# A minibinder at the helices and strand edge of a phage protein

The target was an HK97 gp10 family phage protein from Lambovirus. Its binding site combined a largely hydrophobic surface, formed by helices and bordered by charged residues, with the edge of a β-sheet.

Target sequence: MGAKFKYNDGEIRREARNLDRKLENAVELIIDAGATRGEAYMKNNAPWTDRTGAARSGLTTMTHHESDQSTVVFAHAVDYGIWLEVKNDGEYEVIMPSVLHTGKEIMDDFRNLFERL

Starting binder, 64 residues: MSIVTRIFKKLGLKWLKEQEKEFEKLKKALKNGENEDAKQGRVEIKKLPKKLKDKFPKEVKKLL

Computed backbone of the complex, before any changes:
Amino acid sequence: MGAKFKYNDGEIRREARNLDRKLENAVELIIDAGATRGEAYMKNNAPWTDRTGAARSGLTTMTHHESDQSTVVFAHAVDYGIWLEVKNDGEYEVIMPSVLHTGKEIMDDFRNLFERL
Amino acid sequence: MSIVTRIFKKLGLKWLKEQEKEFEKLKKALKNGENEDAKQGRVEIKKLPKKLKDKFPKEVKKLL
Repeated sequence: MGAKFKYNDGEIRREARNLDRKLENAVELIIDAGATRGEAYMKNNAPWTDRTGAARSGLTTMTHHESDQSTVVFAHAVDYGIWLEVKNDGEYEVIMPSVLHTGKEIMDDFRNLFERL
Repeated sequence: MSIVTRIFKKLGLKWLKEQEKEFEKLKKALKNGENEDAKQGRVEIKKLPKKLKDKFPKEVKKLL
């Protein structure tokens, strides 16, 4: 038993596997929740008048969890959404402000996750 | 706090700093009009478990 009786490798490895799984799930949950809030943010903060509701309804986020990264995509579903983003020197842009807002929220949530460990 | 928790917290905060750095690059690109996908926004976040898993044995060794 010599010099190694001080450490329980089995318990350490089990605890590490459990925490790794828990944190992987928590990170994906934070990203999914962030995407949902990001879509609501776009719809609530679009600076233009939405007489038909089509452009505002077409503001969407999509989340992809892949083997090496996760991605949140912010997009207009309507064809003319591109014109709203560039029109009048960006007066009507929604995507950029929403990415910045949501990205900050996600980063803050990650920090809370790890600082609270 | 267990040794495992201390290691994962350290690695997690390091991973977070890397994600924040990439997000700052995105912010600069968007503000400078350098976003290739100006019609869509993309926030890309590297997988946390893969990075933590790969570094865990080394960090345990450093503490023990």

The binder's long first helix lay against the target's helices, its strand paired with the sheet edge, and its C-terminal end reached the target's N-terminal region. Every structure and outcome here was a computed view of the interface, and none was measured in a laboratory. Each mutant was built on, and compared with, the best design so far, called the baseline. All mutations were in the binder.

## The long helix and the paired strand

The first mutant had tyrosine in place of Phe8 and valine in place of Leu16. Phe8 had rested on the target's Ala16, Leu19, Asp20 and Leu23, and Leu16 on its Met107, Phe110 and Arg111. Following these mutations, predicted binding was essentially unaltered, and neither was kept. Tyr8 retained the same neighbours, while Val16 exchanged target Met107 for Phe114. Preserving an aromatic ring and an aliphatic side chain apparently preserved the fit.

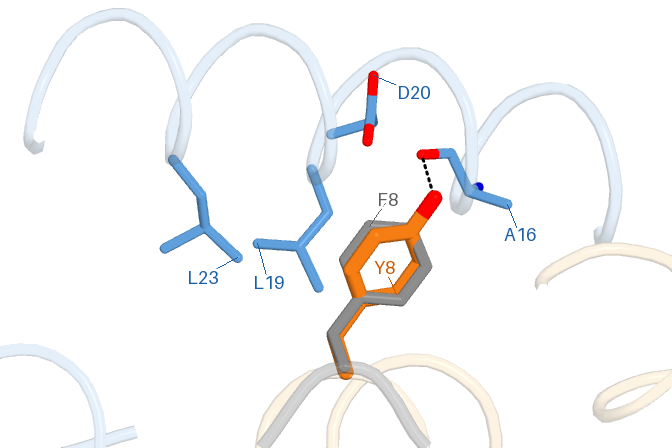
Tyrosine in place of Phe8, with the old side chain gray, the new one orange, and target Ala16, Leu19, Asp20 and Leu23 blue. Dashes in these pictures mark polar contacts in a single prediction; a bond that most other predictions lack is treated as absent in the text.

Next came tryptophan in place of Leu16, beside target Met107, Phe110 and Arg111, and methionine in place of Val43, whose backbone had hydrogen-bonded to target Val72. This mutant was expected to bind far more weakly than the baseline. The binder shifted, neither new residue held a steady contact, and the salt bridge from binder Glu20 to target Arg111 disappeared. Either larger side chain may have been too bulky.

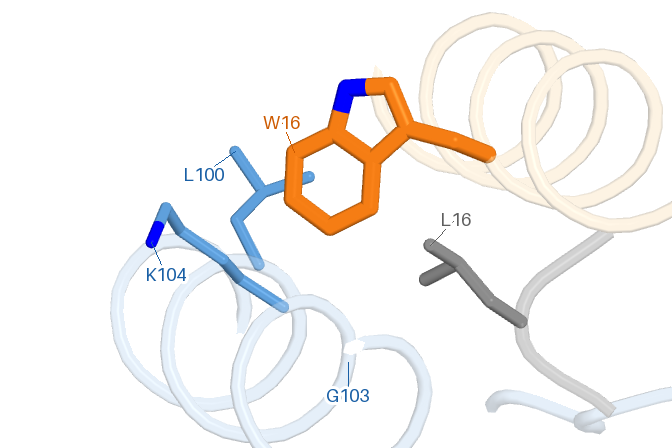
Tryptophan in place of Leu16, overlaid near target Leu100, Gly103 and Lys104.

Another mutant carried isoleucine in place of Lys47 and phenylalanine in place of Leu48. Lys47 had formed a salt bridge with target Glu28, paired with the backbone of Asp68 and touched Gln69; Leu48 had touched target Val27 and Phe114. Its modelled binding outperformed the baseline's, and both mutations were carried forward.

The strand slid two residues along its partner, so that binder positions 41, 43, 45 and 47 paired with target His76, Phe74, Val72 and Ser70, respectively. Ile47 nestled against target Ile31 and Phe110, while Phe48 met Gln69. Side chains alternate between the faces of a strand, so such a slide kept each on its own face but changed its neighbours. Burying isoleucine plausibly favored this register, although neither mutation was tested alone.

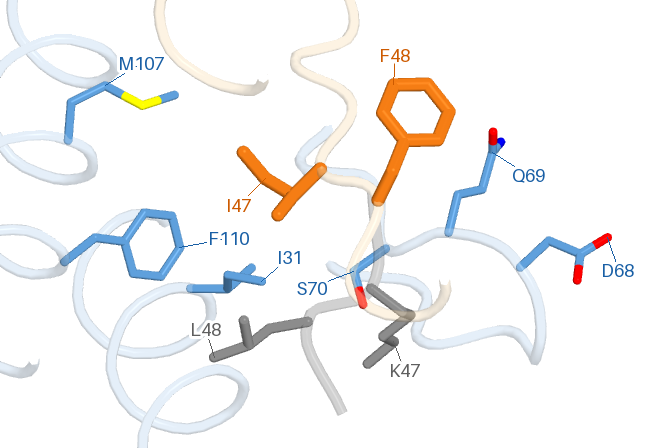
Isoleucine and phenylalanine in place of Lys47 and Leu48, overlaid near target Ile31, Asp68, Gln69, Ser70 and Phe110.

## The chain ends and the helix face

Leucine in place of Met1 was combined with asparagine in place of Leu63. The old residues had only grazed target Leu117 and Ile12, respectively. The pair was predicted to be affinity-neutral, and the baseline stood. Leu1 remained marginal and Asn63 had no lasting contact, so there was probably little to lose at either position.

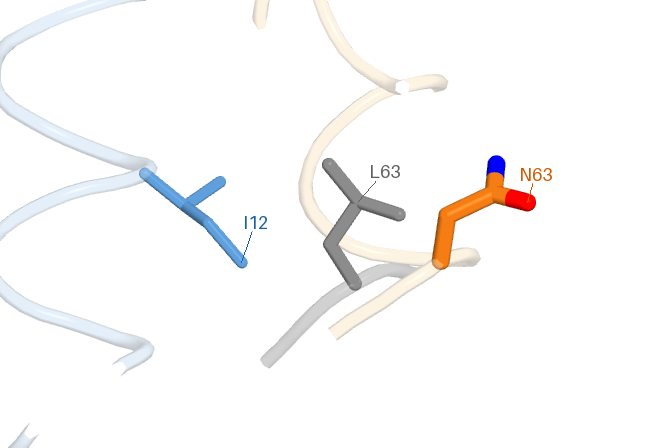
Asparagine in place of Leu63, with target Ile12.

Valine in place of Thr5 came with leucine in place of Trp15. Thr5 had leaned on target Leu117, and Trp15 on target Phe110 and Phe114. Following these mutations, computed binding was reduced. Val5 added a contact with target Leu19, but Leu15 no longer engaged the target steadily. Leucine may have been too small to replace the indole ring, though a cost from Val5 could not be excluded.

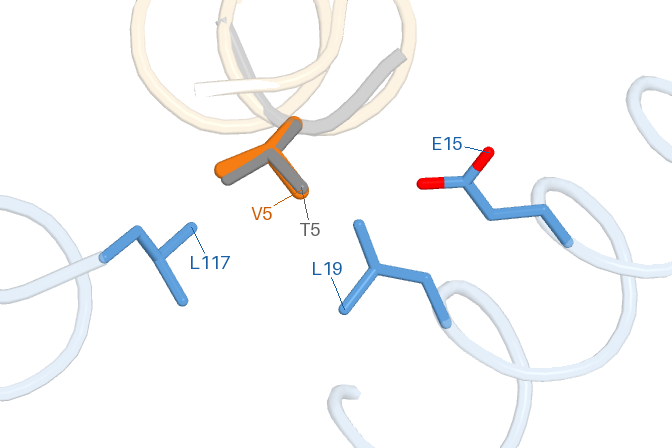
Valine in place of Thr5, with target Glu15, Leu19 and Leu117.

## Around the start of the strand

The next mutant had tyrosine in place of Lys31, which had brushed target Met96 and Leu100, and phenylalanine in place of Val43, whose side chain had met target Ile95 and Val99. It was expected to bind more weakly than the baseline. Tyr31 settled on target Leu100, and Phe43 kept valine's contacts while adding target Met96. The extra contact brought no net benefit, perhaps because a ring at position 43 crowded the strand against the target's helix.

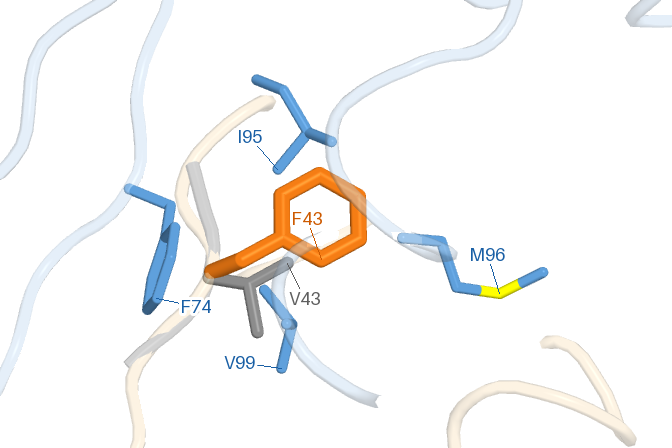
Phenylalanine in place of Val43, with target Phe74, Ile95, Met96 and Val99.

Phenylalanine was then tried in place of Gly41, a loop residue whose backbone had bonded to target His76. Predicted binding paralleled the baseline's, so glycine stayed. The hydrogen bond survived, and the ring lay against target His76 and Ile82. There seemed to be room for a large side chain here, but no reward for one.

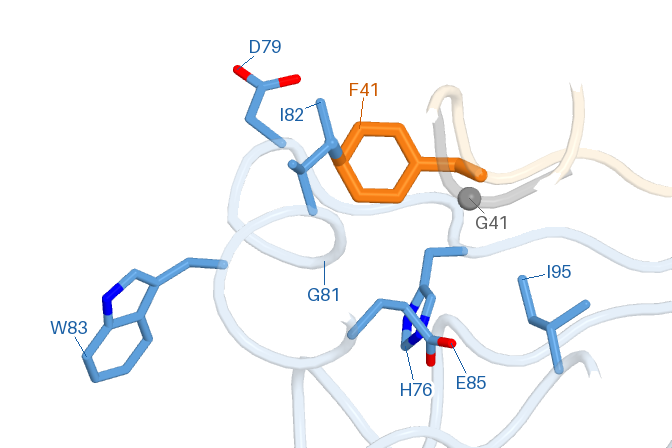
Phenylalanine in place of Gly41, with target residues including His76 and Ile82.

## Along the target's C-terminal helix

Aspartate in place of Lys9 was paired with tyrosine in place of Glu20. Lys9 had lain along target Phe114, Glu115 and Leu117, hydrogen-bonding to the Glu115 backbone; Glu20 had touched target Met107 and formed the salt bridge with Arg111. The pair was predicted to be strongly affinity-reducing. The binder could no longer be placed reliably, so no new contacts could be read. A negative charge near target Glu115, loss of the salt bridge, or both could have been responsible.

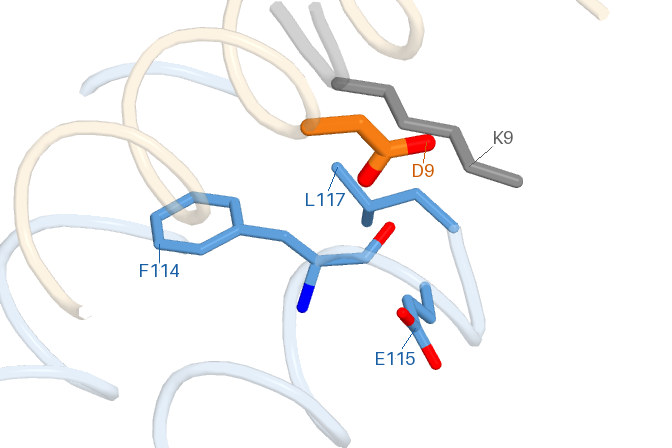
Aspartate in place of Lys9, overlaid near target Phe114, Glu115 and Leu117.

Methionine in place of Glu20, the partner of target Met107 and Arg111, came with glutamine in place of Ile45, whose side chain had met target Phe74 and Val99. Following these mutations, predicted binding fell sharply, again without a dependable pose. Methionine could not form a salt bridge, and glutamine brought a polar amide to a hydrophobic position. Either might have sufficed.

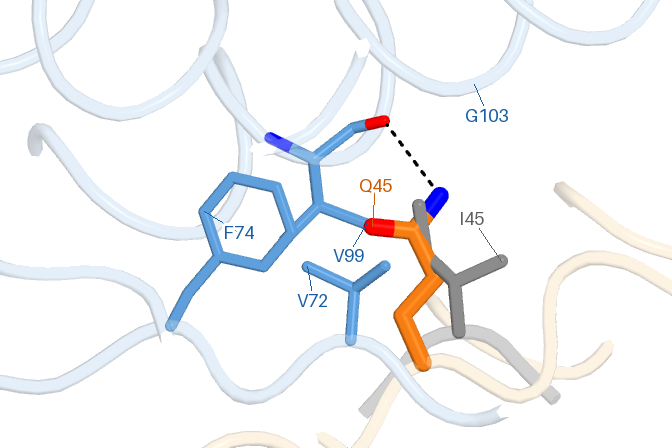
Glutamine in place of Ile45, with target Val72, Phe74, Val99 and Gly103.

Isoleucine in place of Gln19 altered a residue that had rested on target Met107. This mutant was expected to bind more weakly than the baseline. Ile19 hardly reached Met107, and a salt bridge from binder Lys53 to target Glu24 was lost elsewhere. Glutamine's length probably served better here than the hydrophobicity of a shorter, branched side chain.

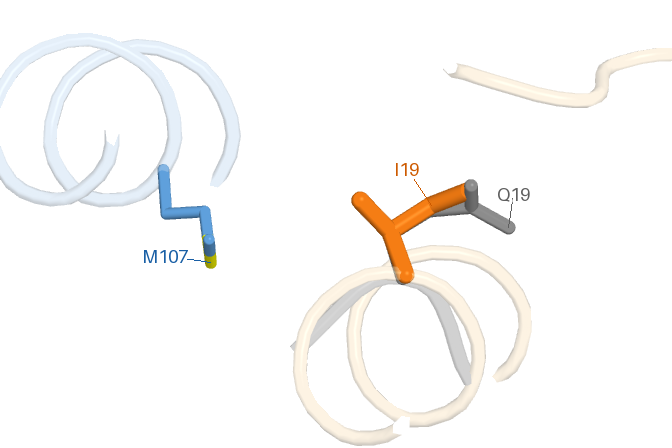
Isoleucine in place of Gln19, with target Met107.

## The strand and its surroundings

Alanine in place of Val43 shortened the side chain facing target Ile95 and Val99. Its modelled binding outperformed the baseline's, and this mutant became the new baseline. Ala43 gave up those contacts but kept the backbone bond to target Phe74. A small residue may have let the strand seat more comfortably, consistent with the earlier methionine and phenylalanine mutants. Binder Phe8 also moved from target Ala16 and Asp20 to Phe114 and Leu117, but it had done so in the Phe41 mutant without benefit.

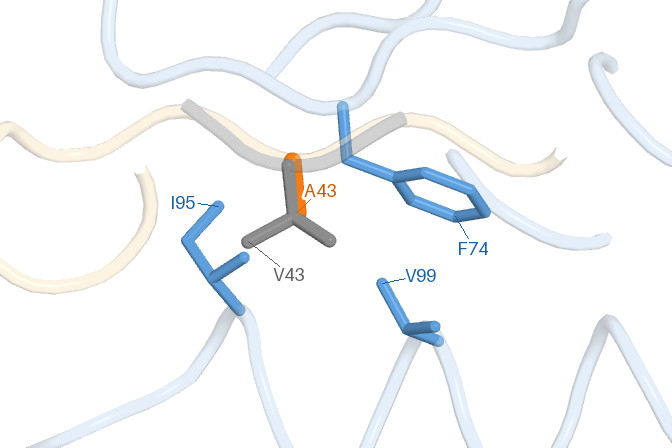
Alanine in place of Val43, with target Phe74, Ile95 and Val99.

Valine in place of Ala43, the backbone partner of target Phe74, was then combined with tyrosine in place of Phe48, which had touched target Gln69. The pair was predicted to be affinity-reducing. Val43 regained target Ile95 and Val99, and Tyr48 stayed on Gln69. Undoing the alanine mutation was the simplest explanation, though tyrosine might have contributed.

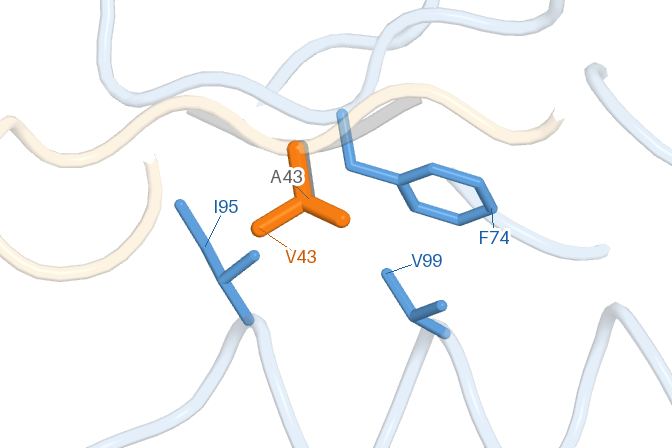
Valine in place of Ala43, with target Phe74, Ile95 and Val99.

Another mutant had lysine in place of Ile47 and phenylalanine in place of Leu63. Ile47 had sat among target Ile31, Ile106 and Phe110, and Leu63 against target Ile12. Following these mutations, computed binding was greatly reduced. The binder adopted a different pose, with Lys47 lacking a stable partner and Phe63 beside target Asp50. A charge probably suited the hydrophobic pocket poorly, although the effect of Phe63 was not separated.

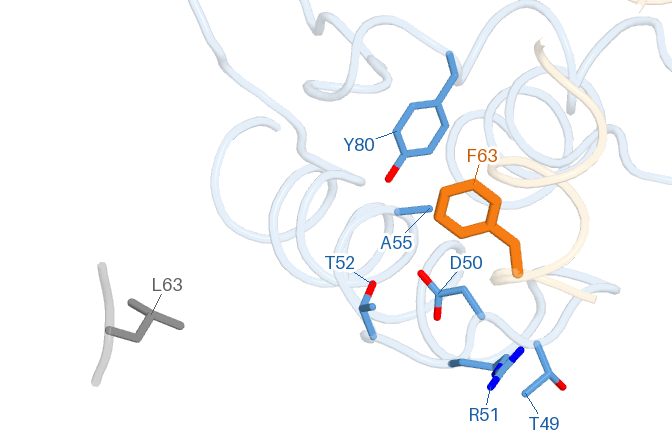
Phenylalanine in place of Leu63, overlaid near target residues including Asp50, Arg51 and Tyr80.

Leucine in place of Glu20 accompanied arginine in place of Pro49. Glu20 had engaged target Met107 and Arg111, while Pro49, at the start of the binder's third helix, had touched target Val27 and Gln69. This mutant was expected to bind far more weakly than the baseline, and no trustworthy pose emerged. Every mutant lacking Glu20 had behaved this way, which implicated the salt bridge, but each carried a second mutation. Here, a long, charged arginine might also have fitted poorly where compact proline had been.

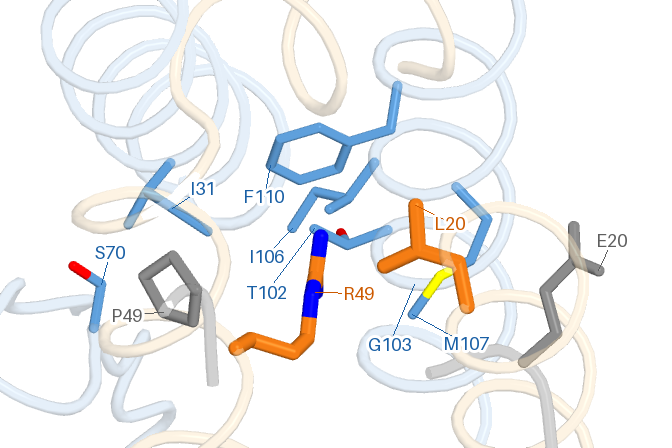
Arginine in place of Pro49 and leucine in place of Glu20, overlaid near target Ile31, Ser70, Ile106, Met107 and Phe110.

## The rim of the interface

Tryptophan in place of Arg42 came with arginine in place of Leu64. Arg42 had lain on target Val73, and Leu64 on target Asp9, Ile12 and Arg13. In predicted binding, this mutant underperformed the baseline. Trp42 contacted target Ala75 instead, and Arg64 only skimmed Asp9. Losing the original packing at either position could have explained the decline.

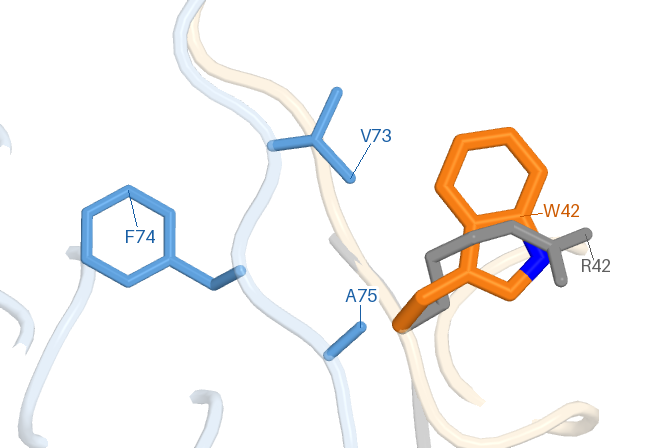
Tryptophan in place of Arg42, with target Val73, Phe74 and Ala75.

Histidine in place of Thr5, by then hydrogen-bonded to target Glu15, was paired with methionine in place of Leu64, beside target Asp9, Ile12 and Arg13. The pair was predicted to be affinity-neutral and was not kept. His5 preserved the hydrogen bond and reached target Leu19 and Leu117, while Met64 moved to target Ala16, Arg17 and Asp20. A hydrogen-bond donor and a flexible hydrophobic chain seemed adequate substitutes.

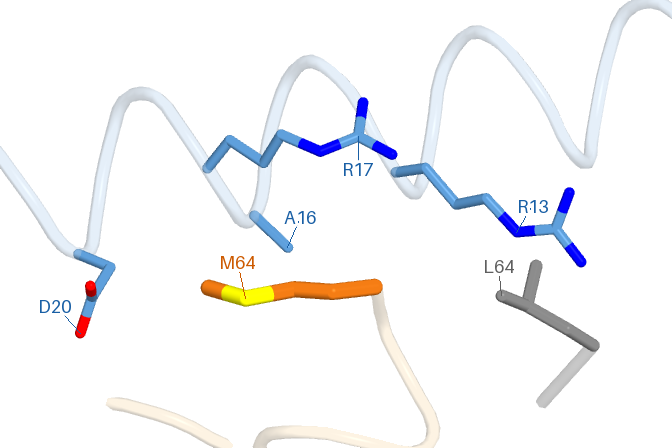
Methionine in place of Leu64, overlaid near target Arg13, Ala16, Arg17 and Asp20.

Asparagine was tried alone in place of Arg42, the neighbour of target Val73. Following this mutation, modelled binding dropped steeply. Like tryptophan, Asn42 touched target Ala75 instead of Val73, and binder Ile47 lost target Ile106. Arginine's long chain or its charge may have steadied the strand, but these modest contact changes did not explain so large a loss.

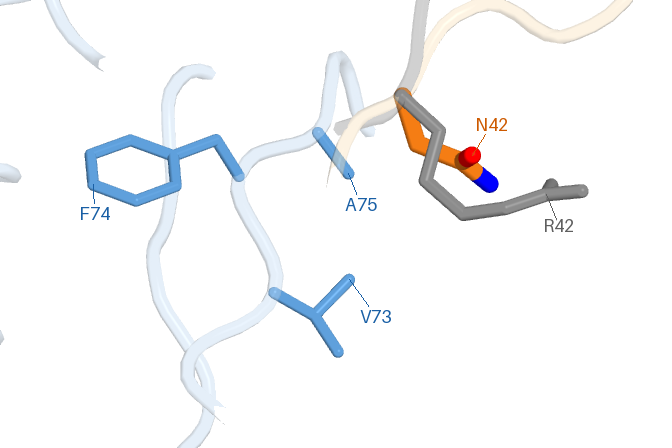
Asparagine in place of Arg42, with target Val73, Phe74 and Ala75.

Leucine in place of Val4 came with glutamate in place of Lys27. Val4 had touched target Ile12, Glu15 and Ala16, and Lys27 target Leu100. Binding was expected to be on par with the baseline, which was retained. Leu4 lost Ile12, while Glu27 still lay against Leu100. The charge reversal was probably tolerated because that contact used the side chain's methylene groups.

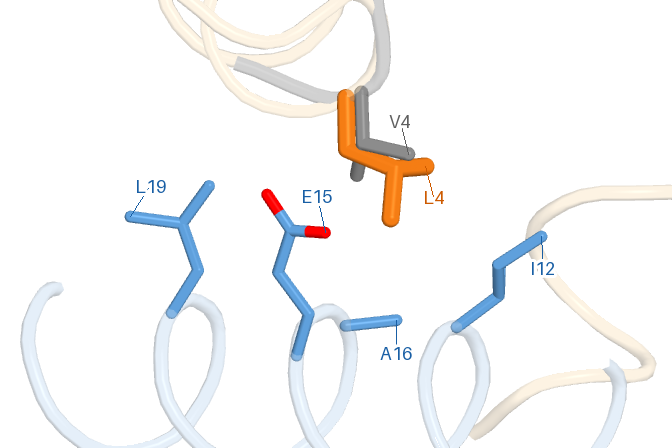
Leucine in place of Val4, with target Ile12, Glu15, Ala16 and Leu19.

Isoleucine in place of Leu64 moved the branch point of a side chain that had met target Asp9, Ile12 and Arg13. Its computed binding fell short of the baseline's. Ile64 touched target Tyr7 instead, and binder Ile47 again lost target Ile106. Branching next to the backbone may have fitted the target's N-terminal helix less well than leucine or methionine did.

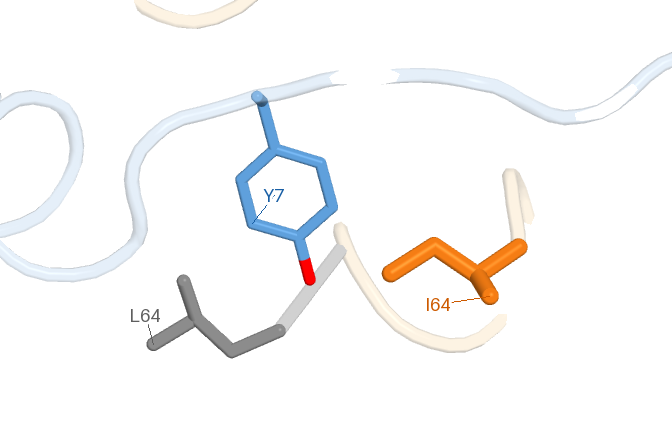
Isoleucine in place of Leu64, with target Tyr7.

## The whole interface

The best design had alanine in place of Val43, isoleucine in place of Lys47 and phenylalanine in place of Leu48. Its interface was modelled with confidence, and it was predicted to bind far better than the starting binder.

Final sequence: MSIVTRIFKKLGLKWLKEQEKEFEKLKKALKNGENEDAKQGRAEIKIFPKKLKDKFPKEVKKLL

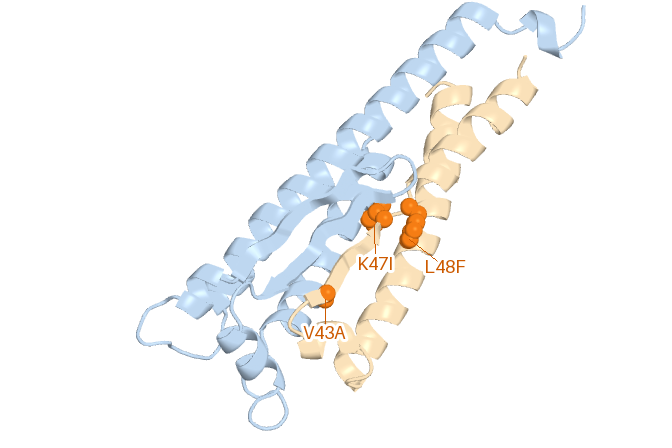
The final complex, with the target pale blue, the binder pale orange and the side chains that differ from the start as orange spheres.

The predictions favored a binder strand paired with the target's edge from Ser70 to His76. On its inward face they preferred a small residue at position 43 and hydrophobic ones at 45 and 47, with Ile47 against target Ile31, Ile106 and Phe110. Phe48 accompanied Ile47, but its own contribution remained unknown. Single mutations supported Ala43, the long side chains of Arg42 and Gln19, and leucine over isoleucine at position 64.

On the binder's long helix, the predictions favored keeping a lysine at 9, a large aromatic at 15, a modest aliphatic residue at 16 and a glutamate at 20 opposite target Arg111. As with positions 45 and 47, that evidence came from paired mutations. The predictions argued against bulk at binder positions 16 and 43, polar or charged groups on the strand's inward face, and removal of the Glu20 salt bridge. Added contacts alone were a poor guide to a better design.